# Reading an Interface: A Minibinder on a DUF3887 Domain Protein

The target is a DUF3887 domain-containing protein from the bacterium *Gilvimarinus*, and the sequence used may be one domain of it. The binder is a designed miniprotein of 88 residues.

Target sequence: MLRRLTATLLCLLCFHFVQAYEPSPQERQNAQATALQYIEHLNAGEYREAYDMHSELLNQRMDYERFAKSQAAFSDNSGKSLSDTLVGANWQLDPAKAPAEGFYVEYEFACEYQNVTPCEQTLVLYSELGERFSVMRHSRSYVNTQTGKRTGRFIAKPGNFSRL

Starting binder sequence: SNDLKLDIDVKGNGEVIVKLSLEGVTATFEFKADPDSLKDFFDKLRKLFKKVPGLKILDIYKDGDEIIIDLEYDESDKEKIAEFLRSQ

Here is the predicted structure of the unmutated complex.
């Protein structure tokens, strides 16, 4: 039933039990519009507008000045945006260990800027009811062609470290 | 997506296993951290990354149930990093 989203045929009694969620057309449209709008705000230097698209949980730990300074620094170093291409989407409903119940989608975009190629950026969007999405996480991995440096964000879950 | 890949597994007793991969080469590192101290964990993780030639830590912090690690390296150091990992 649920295996149609991946071609992986595996030793299945151990793997499971969590289905990929298939969003409704409206949920997909709402989330994708939010993701594109967020990226457009960042590319235009409209950091207050992007910040206001964040979930409350994200903004509790990331103040506006830190956010805006970080994004402005990226923009100054990377130059003009040339492209943003949606590469993939992974939907989940009520994922385990998520900070809140509801709809989650992880988007992957391939990006390019005047001074940055290759570039990948990841967005995680959240909605309680699938109608209004907010940005829960945004990160980039990229090479700056002026400096020759790769910069990336890595995300780890601590496993059994229950007191982090 | 990235040439550099990082996987961190933290056990309940504070044992930490870090796998770092680049160019198909994977090295495994282990250390023990105080399971009640995020600062101790971050300090030891920073010490581990300082062993990797050319790898710079821009930031390490907790975001909900996840650890966010921002890294940087010069692309011209890619082979040097891979050789270091291979020797581990």
């Amino acid at each position: 039933m649920l295996r149609r989203l991946t071609a992986t045929l595996l030793c299945l009694l151990c793997f499971h039990f969590v289905q990929a969620y298939e969003p409704s057309p409206q949920e997909r449209q709402n989330a994708q519009a939010t993701a594109l709008q967020y990226i457009e705000h960042l590319n235009a230097g409209e950091y207050r507008e992007a910040y206001d698209m964040h979930s409350e949980l994200l903004n509790q730990r990331m103040d506006y000045e830190r956010f805006a300074k970080s994004q402005a620094a990226f923009s100054d170093n990377s130059g003009k945006s040339l492209s943003d291409t949606l590469v993939g989407a992974n939907w989940q409903l009520d994922p385990a260990k998520a900070p809140a119940e509801g709809f989650y989608v992880e988007y992957e975009f391939a990006c390019e800027y005047q001074n940055v190629t290759p570039c990948e950026q990841t967005l995680v969007l959240y909605s309680e009811l699938g109608e209004r999405f907010s940005v829960m996480r945004h990160s980039r991995s990229y090479v700056n062609t002026q400096t020759g440096k790769r910069t990336g964000r890595f995300i780890a879950k601590p496993g059994n470290f229950s007191r982090l | 997506s990235n040439d550099l890949k990082l996987d961190i597994d933290v056990k309940g007793n504070g044992e930490v296993i870090v796998k770092l991969s680049l160019e198909g080469v994977t090295a495994t590192f282990e250390f023990k951290a105080d399971p009640d101290s995020l600062k101790d964990f971050f300090d030891k993780l920073r010490k581990l990354f300082k062993k990797v030639p050319g790898l710079k830590i821009l930031d390490i912090y907790k975001d909900g149930d996840e650890i966010i690690i921002d890294l940087e390296y010069d692309e011209s150091d890619k082979e040097k990093i891979a050789e270091f990992l291979r020797s581990q």

In the starting model, the binder lays its fifth strand along a target strand running from about Arg150 to Ala156. Backbone hydrogen bonds join the two, made by binder residues Ile67, Ile69, Leu71 and Tyr73. Leu4, Leu6, Ile8 and Val10, at the binder's N-terminal end, lie against target Phe154, Ala156, Pro158 and Phe161, while Leu38 in the first helix touches Leu164. Charged pairs frame this greasy center: binder Asp63 with target Arg61, Glu66 with Arg137, Asp70 with Arg153, and Glu75 with Arg150.

Structures and outcomes alike are computed: a prediction model scored each modelled interface, and nothing here was measured. Each round alters the best design so far, which is replaced only when a variant is predicted to improve on it.

## N2H, P35W and D70Y

Introducing N2H, P35W and D70Y together into the binder is predicted to decrease its affinity for the target greatly, so the starting design stays. Asn2, in the N-terminal loop, had no steady contact. Pro35, in a loop, touched target Phe161, and Asp70, on strand 5, paired with target Arg153. The variant has no reliable modelled placement, so its new contacts cannot be read. Losing Asp70's negative charge beside an arginine may contribute, but the mutations were not separated.

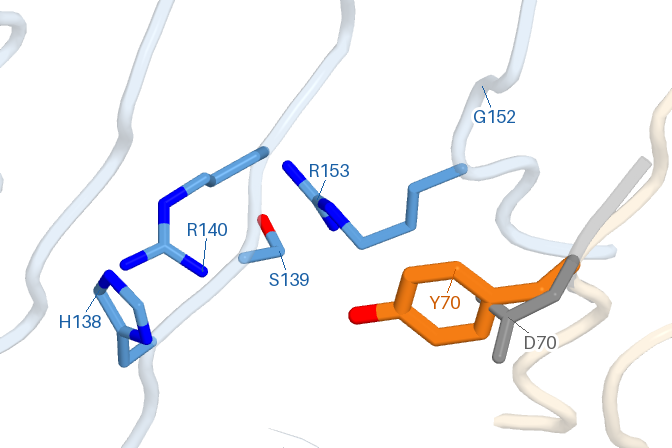
D70Y, with the old side chain gray, the new one orange, and target residues, including Arg153 and Gly152, blue. Throughout, dashed lines are the polar contacts of just the one model drawn; a bond that most other predictions lack is treated as absent in the text.

## Y61F and Y73N

Y61F on strand 4 and Y73N on strand 5, made together, seem not to matter for predicted binding; the starting design is kept. Tyr61 gave a hydrogen bond to target Arg153, which phenylalanine, lacking the hydroxyl, loses, leaving only a glancing contact. Asn73 keeps both the backbone hydrogen bond with target Arg150 and the contact with that residue. The likely reason for the small effect is that the backbone bond does not depend on tyrosine's ring.

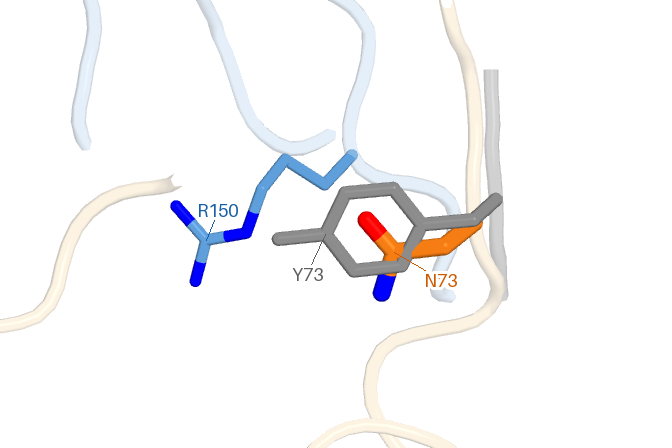
Y73N beside target Arg150.

## D70V, E72D and E75I

As a result of D70V, E72D and E75I, affinity toward the target is predicted to be lost, and by a large margin. The starting design remains the best. Asp70 and Glu72 sit on strand 5, facing target Arg153 and Lys149; Glu75, at the start of helix 2, pairs with target Arg150 and touches Val143 and Gly148. No dependable pose exists for the variant. Two of the mutations replace an acid with a greasy side chain near arginine, a plausible source of the loss, though the blame cannot be divided.

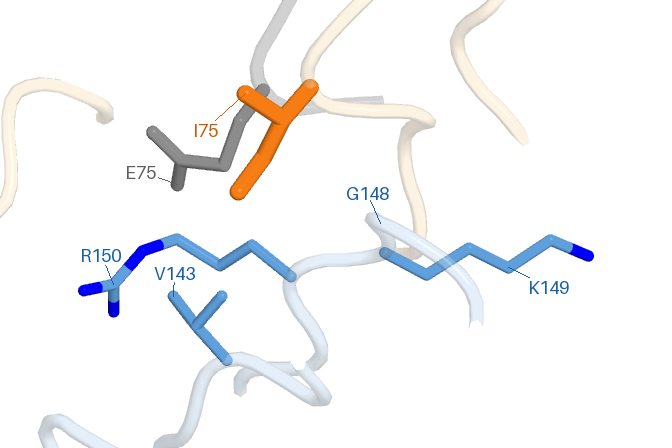
E75I, with target Val143, Gly148, Lys149 and Arg150.

## V10I and E72I

Introducing V10I and E72I into the binder is predicted to decrease its affinity for the target, and the starting design stands. Val10, on strand 1, rested against target Pro158 and Phe161; Glu72, on strand 5, lay along Lys149. The variant's placement is too uncertain to show what either isoleucine does. Position 10 remains greasy, whereas position 72 gives up a negative charge near a lysine, so the second change is the easier one to suspect, without proof.

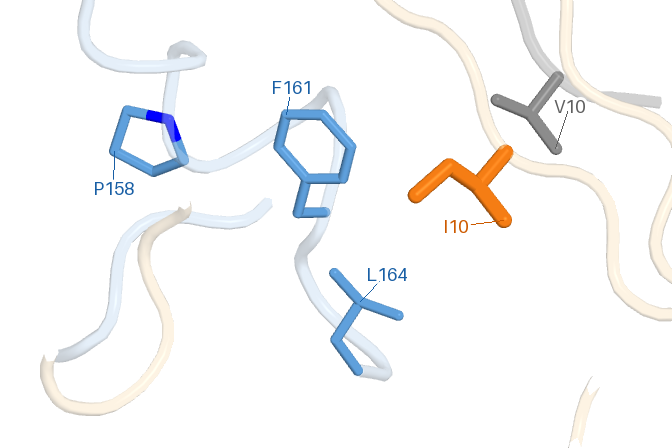
V10I, with target Pro158, Phe161 and Leu164.

## N2D and E75D

The pair N2D and E75D seems to hurt predicted binding badly, so neither mutation is carried forward. Asn2 had no steady partner in the starting model. Glu75 had several: a salt bridge with target Arg150, contact with Val143, and contact and a backbone hydrogen bond with Gly148. Aspartate keeps the charge but is shorter, so it may reach Arg150 less well. With no trustworthy pose for the variant, that remains a guess.

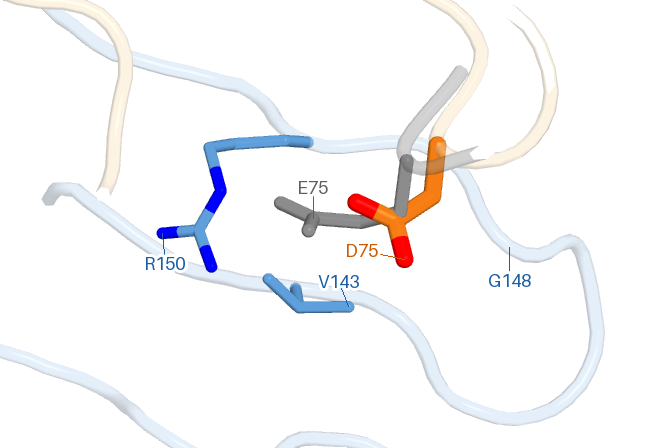
E75D, with target Val143, Gly148 and Arg150.

## K62R and E66K

As a result of K62R and E66K, predicted affinity toward the target is lost, again heavily, and the starting design is retained. Lys62, on strand 4, used its side chain to hydrogen-bond to the backbone of target Leu164. Glu66, on strand 5, formed a salt bridge with target Arg137 and lay against Ile155 and Lys157. Although the variant's pose is unreliable, E66K puts a positive charge where the partners are positive, and repulsion is a reasonable inference. K62R keeps its charge, but its share is unknown.

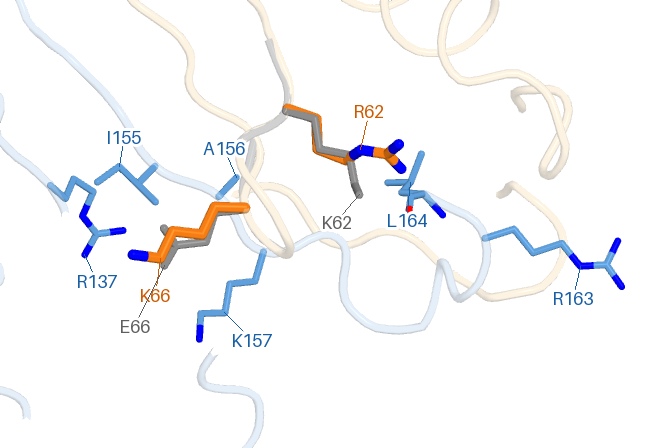
E66K and K62R, with the variant laid onto the earlier design's pose near target Arg137, Lys157 and Leu164.

## I69W and E72S

Introducing I69W and E72S into the binder is predicted to decrease its affinity for the target by a large margin; the starting design continues. Ile69 lies mid-strand 5, its backbone bonded to that of target Phe154, and Glu72 neighbors Lys149. Tryptophan is much bulkier than isoleucine and may not fit between the paired strands, while serine drops a charge. The model offers no confident placement with which to test either idea.

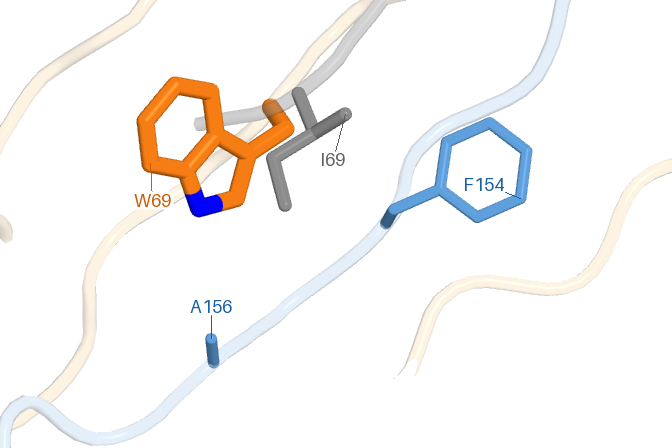
I69W, with target Phe154 and Ala156.

## P35E, I67L and I68V

The set P35E, I67L and I68V seems not to matter for predicted binding, and the starting design is kept. Glu35 gives up proline's contact with target Phe161 for a marginal one near Arg163 and Leu164. On strand 5, Leu67 keeps its backbone bond with Ala156 and adds contact with Phe161, while Val68 keeps Arg153 but loses Ile155. These greasy swaps are conservative, which may be why gains and losses roughly balance.

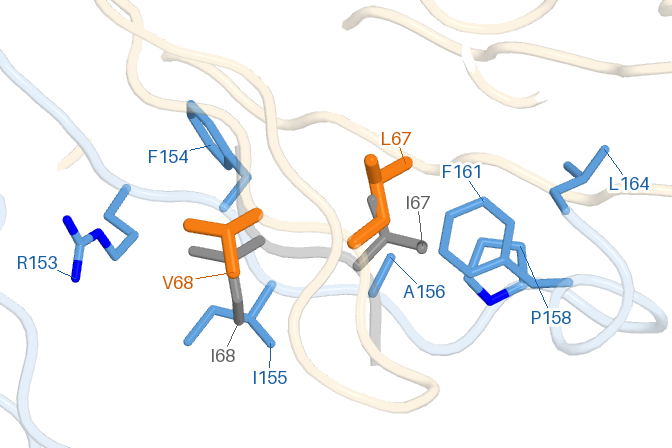
I67L and I68V, with target Arg153, Ile155, Ala156, Pro158 and Phe161 among the residues drawn.

## G12K, F41L and L71Y

As a result of G12K, F41L and L71Y, predicted affinity toward the target is gained, by a large margin. All three mutations are carried forward in a new best design. Lys12, in a loop, now rests on target Asn160, and Leu41, in helix 1, reaches Phe161. On strand 5, Tyr71 preserves the backbone bond with Gly152 and extends leucine's contact with Phe154 to Gly152 and Arg153. The broad aromatic ring probably covers more surface, but the gain belongs to the set.

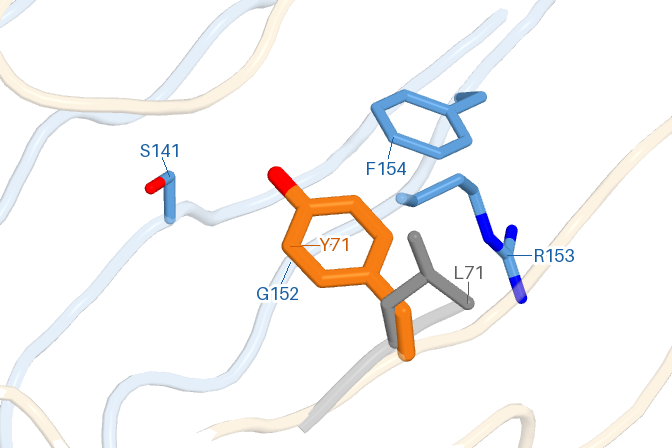
L71Y, with target Ser141, Gly152, Arg153 and Phe154.

## N2D, K62I and Y73F

Introducing N2D, K62I and Y73F into the binder is predicted to decrease its affinity for the target, so the best design so far is unchanged. Asp2 only grazes target Arg150. Ile62 touches Leu164, where lysine had a slight contact with Phe161. Phe73 keeps both the backbone bond and the side-chain contact with Arg150. Nothing in these contacts clearly explains the decline.

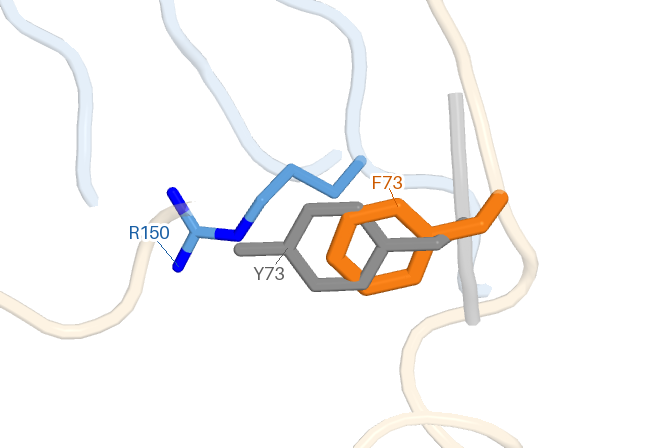
Y73F beside target Arg150.

## E23K, K32Q and A82I

The mutations E23K, K32Q and A82I seem not to matter for predicted binding, and they are not carried forward. Residue 23 is in a loop, 32 on strand 3, and 82 in helix 2. None has a steady target contact before or after the change. Distance from the interface is the simplest explanation.

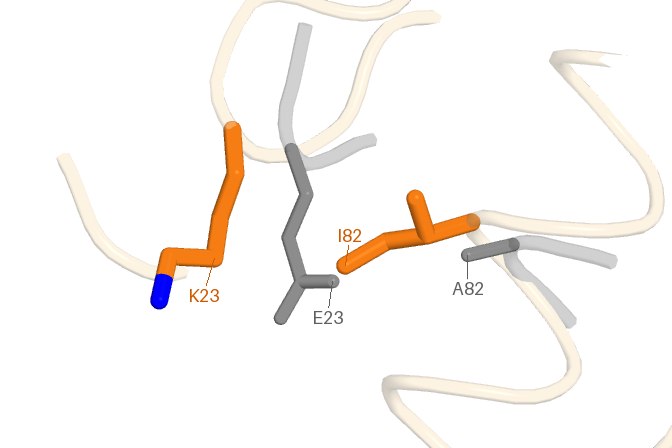
E23K and A82I, with no target residue close enough to be drawn.

## L38F, F42K and I68Y

As a result of L38F, F42K and I68Y, predicted affinity toward the target is neither gained nor lost; the best design so far stays. In helix 1, Phe38 keeps target Phe161 and adds Leu164, while residue 42 has no steady contact in either form. Tyr68, on strand 5, still lies against Arg153 and Ile155. The retained contacts suggest that both greasy sites tolerate an aromatic ring.

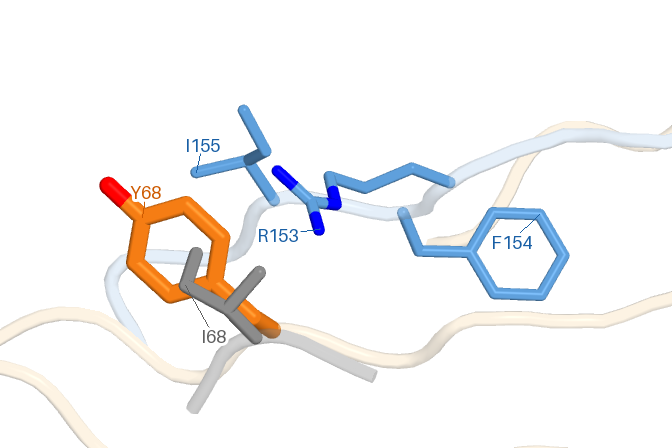
I68Y, with target Arg153, Phe154 and Ile155.

## V10L and Y61R

Introducing V10L and Y61R into the binder is predicted to increase its affinity for the target, a plain gain, and both mutations enter the new best design. On strand 1, Leu10 keeps its contact with target Pro158 and backbone bonds to Pro158 and Asn160, and adds Phe161. Its longer greasy side chain plausibly helps. Arg61, on strand 4, sits near target Arg153, a like-charge approach that does not explain a gain. The two were not tested apart.

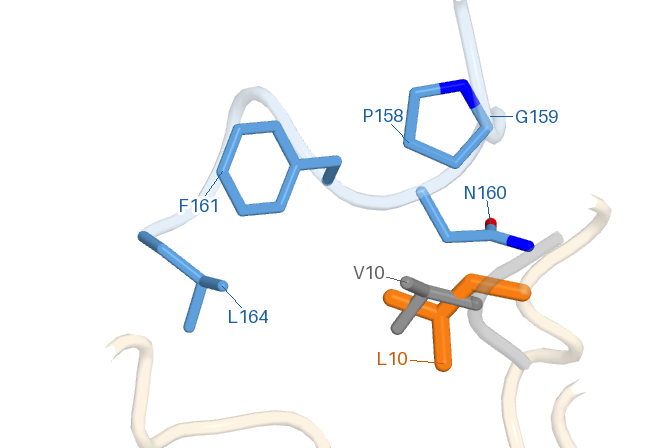
V10L, with target Pro158, Asn160, Phe161 and Leu164 among the residues drawn.

## F42A, D63Q and I67L

The trio F42A, D63Q and I67L seems not to matter for predicted binding, and the best design so far is retained. Ala42, in helix 1, loses phenylalanine's contact with target Phe161. Gln63, on strand 4, gives up the salt bridge with target Arg61 but still touches it, along with Met62. Leu67 holds its backbone bond to Ala156 and its contact with Pro158, but loses Phe161. The contacts would suggest some cost, yet none is predicted.

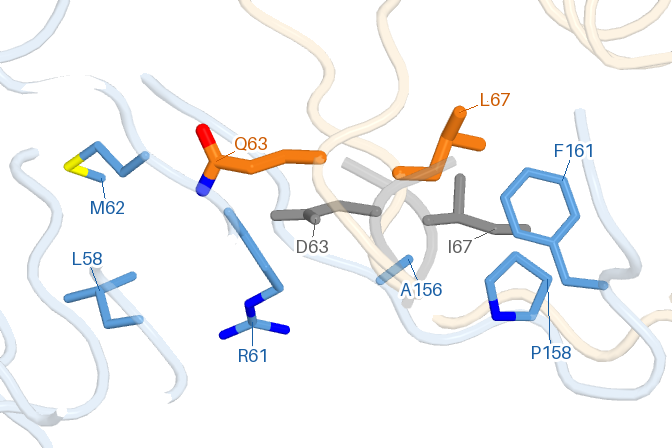
I67L and D63Q, with target Arg61, Met62, Ala156, Pro158 and Phe161 among the residues drawn.

## N2D and L6F

As a result of N2D and L6F, predicted affinity toward the target is neither gained nor lost, so the best design so far carries on unaltered. Asp2 grazes target Glu120 and Arg150 just as asparagine did. On strand 1, Phe6 keeps leucine's contact with Phe154 and adds Ala156, while neighboring Ile8 loses Ala156. One greasy contact may simply be replacing another.

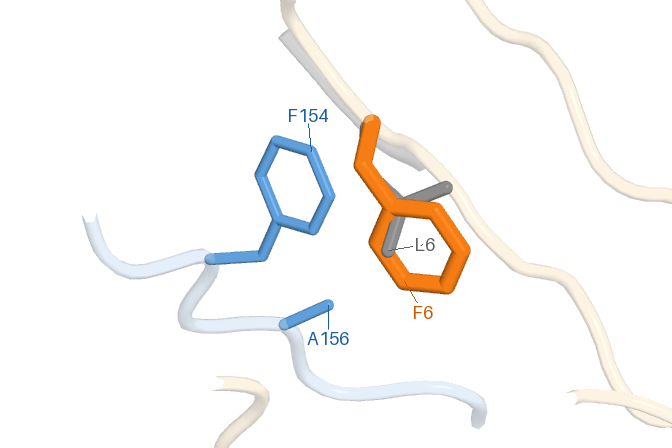
L6F, with target Phe154 and Ala156.

## L20Y and Y71Q

Introducing L20Y and Y71Q into the binder is predicted to decrease its affinity for the target greatly, and the best design so far stays. Leu20, on strand 2, had only a faint contact with target Phe154, which tyrosine loses. Gln71 keeps the backbone bond with Gly152 and the contact with Phe154, but no longer covers Gly152 and Arg153. Losing the aromatic ring is a likely contributor, though L20Y came with it.

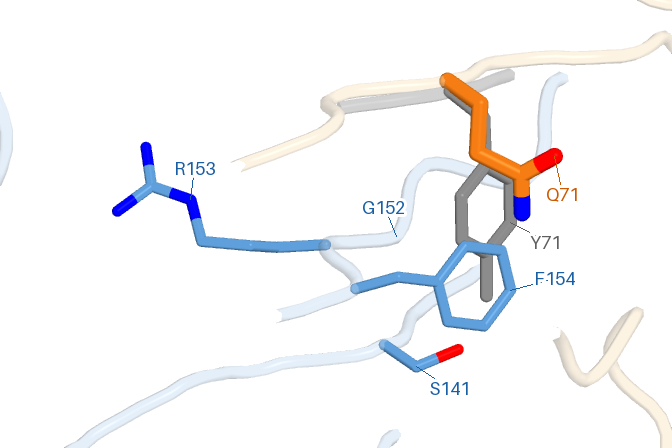
Y71Q, with target Ser141, Gly152, Arg153 and Phe154.

## I68Y, Y71R and E75S

The combination of I68Y, Y71R and E75S seems to hurt predicted binding, and it is set aside. Tyr68 keeps its contacts with target Arg153 and Ile155. Arg71 keeps the backbone bond with Gly152 but loses contact with Arg153. Ser75 still bonds to Gly148, yet loses the salt bridge with Arg150 and contact with Val143. Removing an acid and adding a base beside a positively charged surface fits the decline, without showing which mutation matters most.

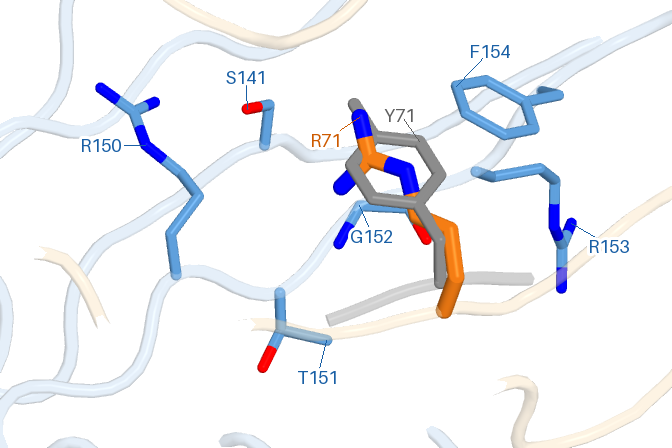
Y71R, with target Arg150, Gly152, Arg153 and Phe154 among the residues drawn.

## The best design

The overall best is the design carrying G12K, F41L, L71Y, V10L and Y61R, predicted to bind far better than the start.

Final binder sequence: SNDLKLDIDLKKNGEVIVKLSLEGVTATFEFKADPDSLKDLFDKLRKLFKKVPGLKILDIRKDGDEIIIDYEYDESDKEKIAEFLRSQ

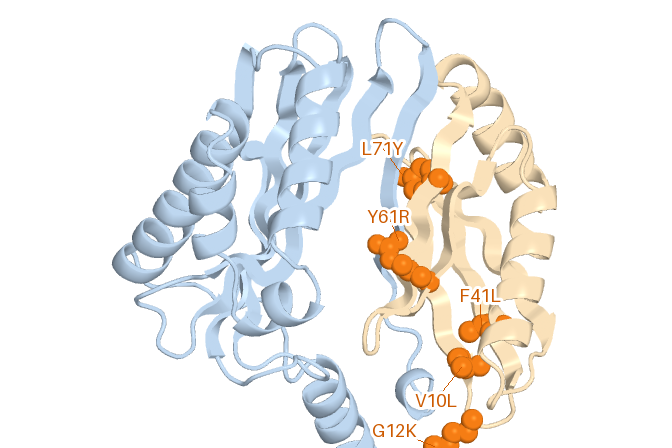
The whole final complex, with the target pale blue, the binder pale orange, and side chains that differ from the start shown as orange spheres.

## What this target wants from a binder

The predictions favor a strand laid along target residues 150 to 156, with binder positions 67, 69, 71 and 73 supplying backbone hydrogen bonds. Position 71 favors a broad aromatic side chain: tyrosine arrived with the largest gain, and sets replacing it with glutamine or arginine fared worse. Position 69 is best left as isoleucine, since the set containing tryptophan failed badly.

Around target Phe154, Pro158 and Phe161, the predictions favor greasy side chains. Leucine at position 10 came with a gain, while positions 6, 67 and 68 tolerate other greasy residues. Single contacts here can be expendable, as F42A shows.

The target's Arg137, Lys149, Arg150 and Arg153 call for acids at binder positions 66, 72, 70 and 75. Every set that removed one of those charges was predicted to lose affinity, as was the set that shortened Glu75, though always in company. Asp63 is an exception, since glutamine there cost nothing visible. Extra positive charge near these residues is generally a risk, yet Arg61 came with a gain, so that caution is not absolute.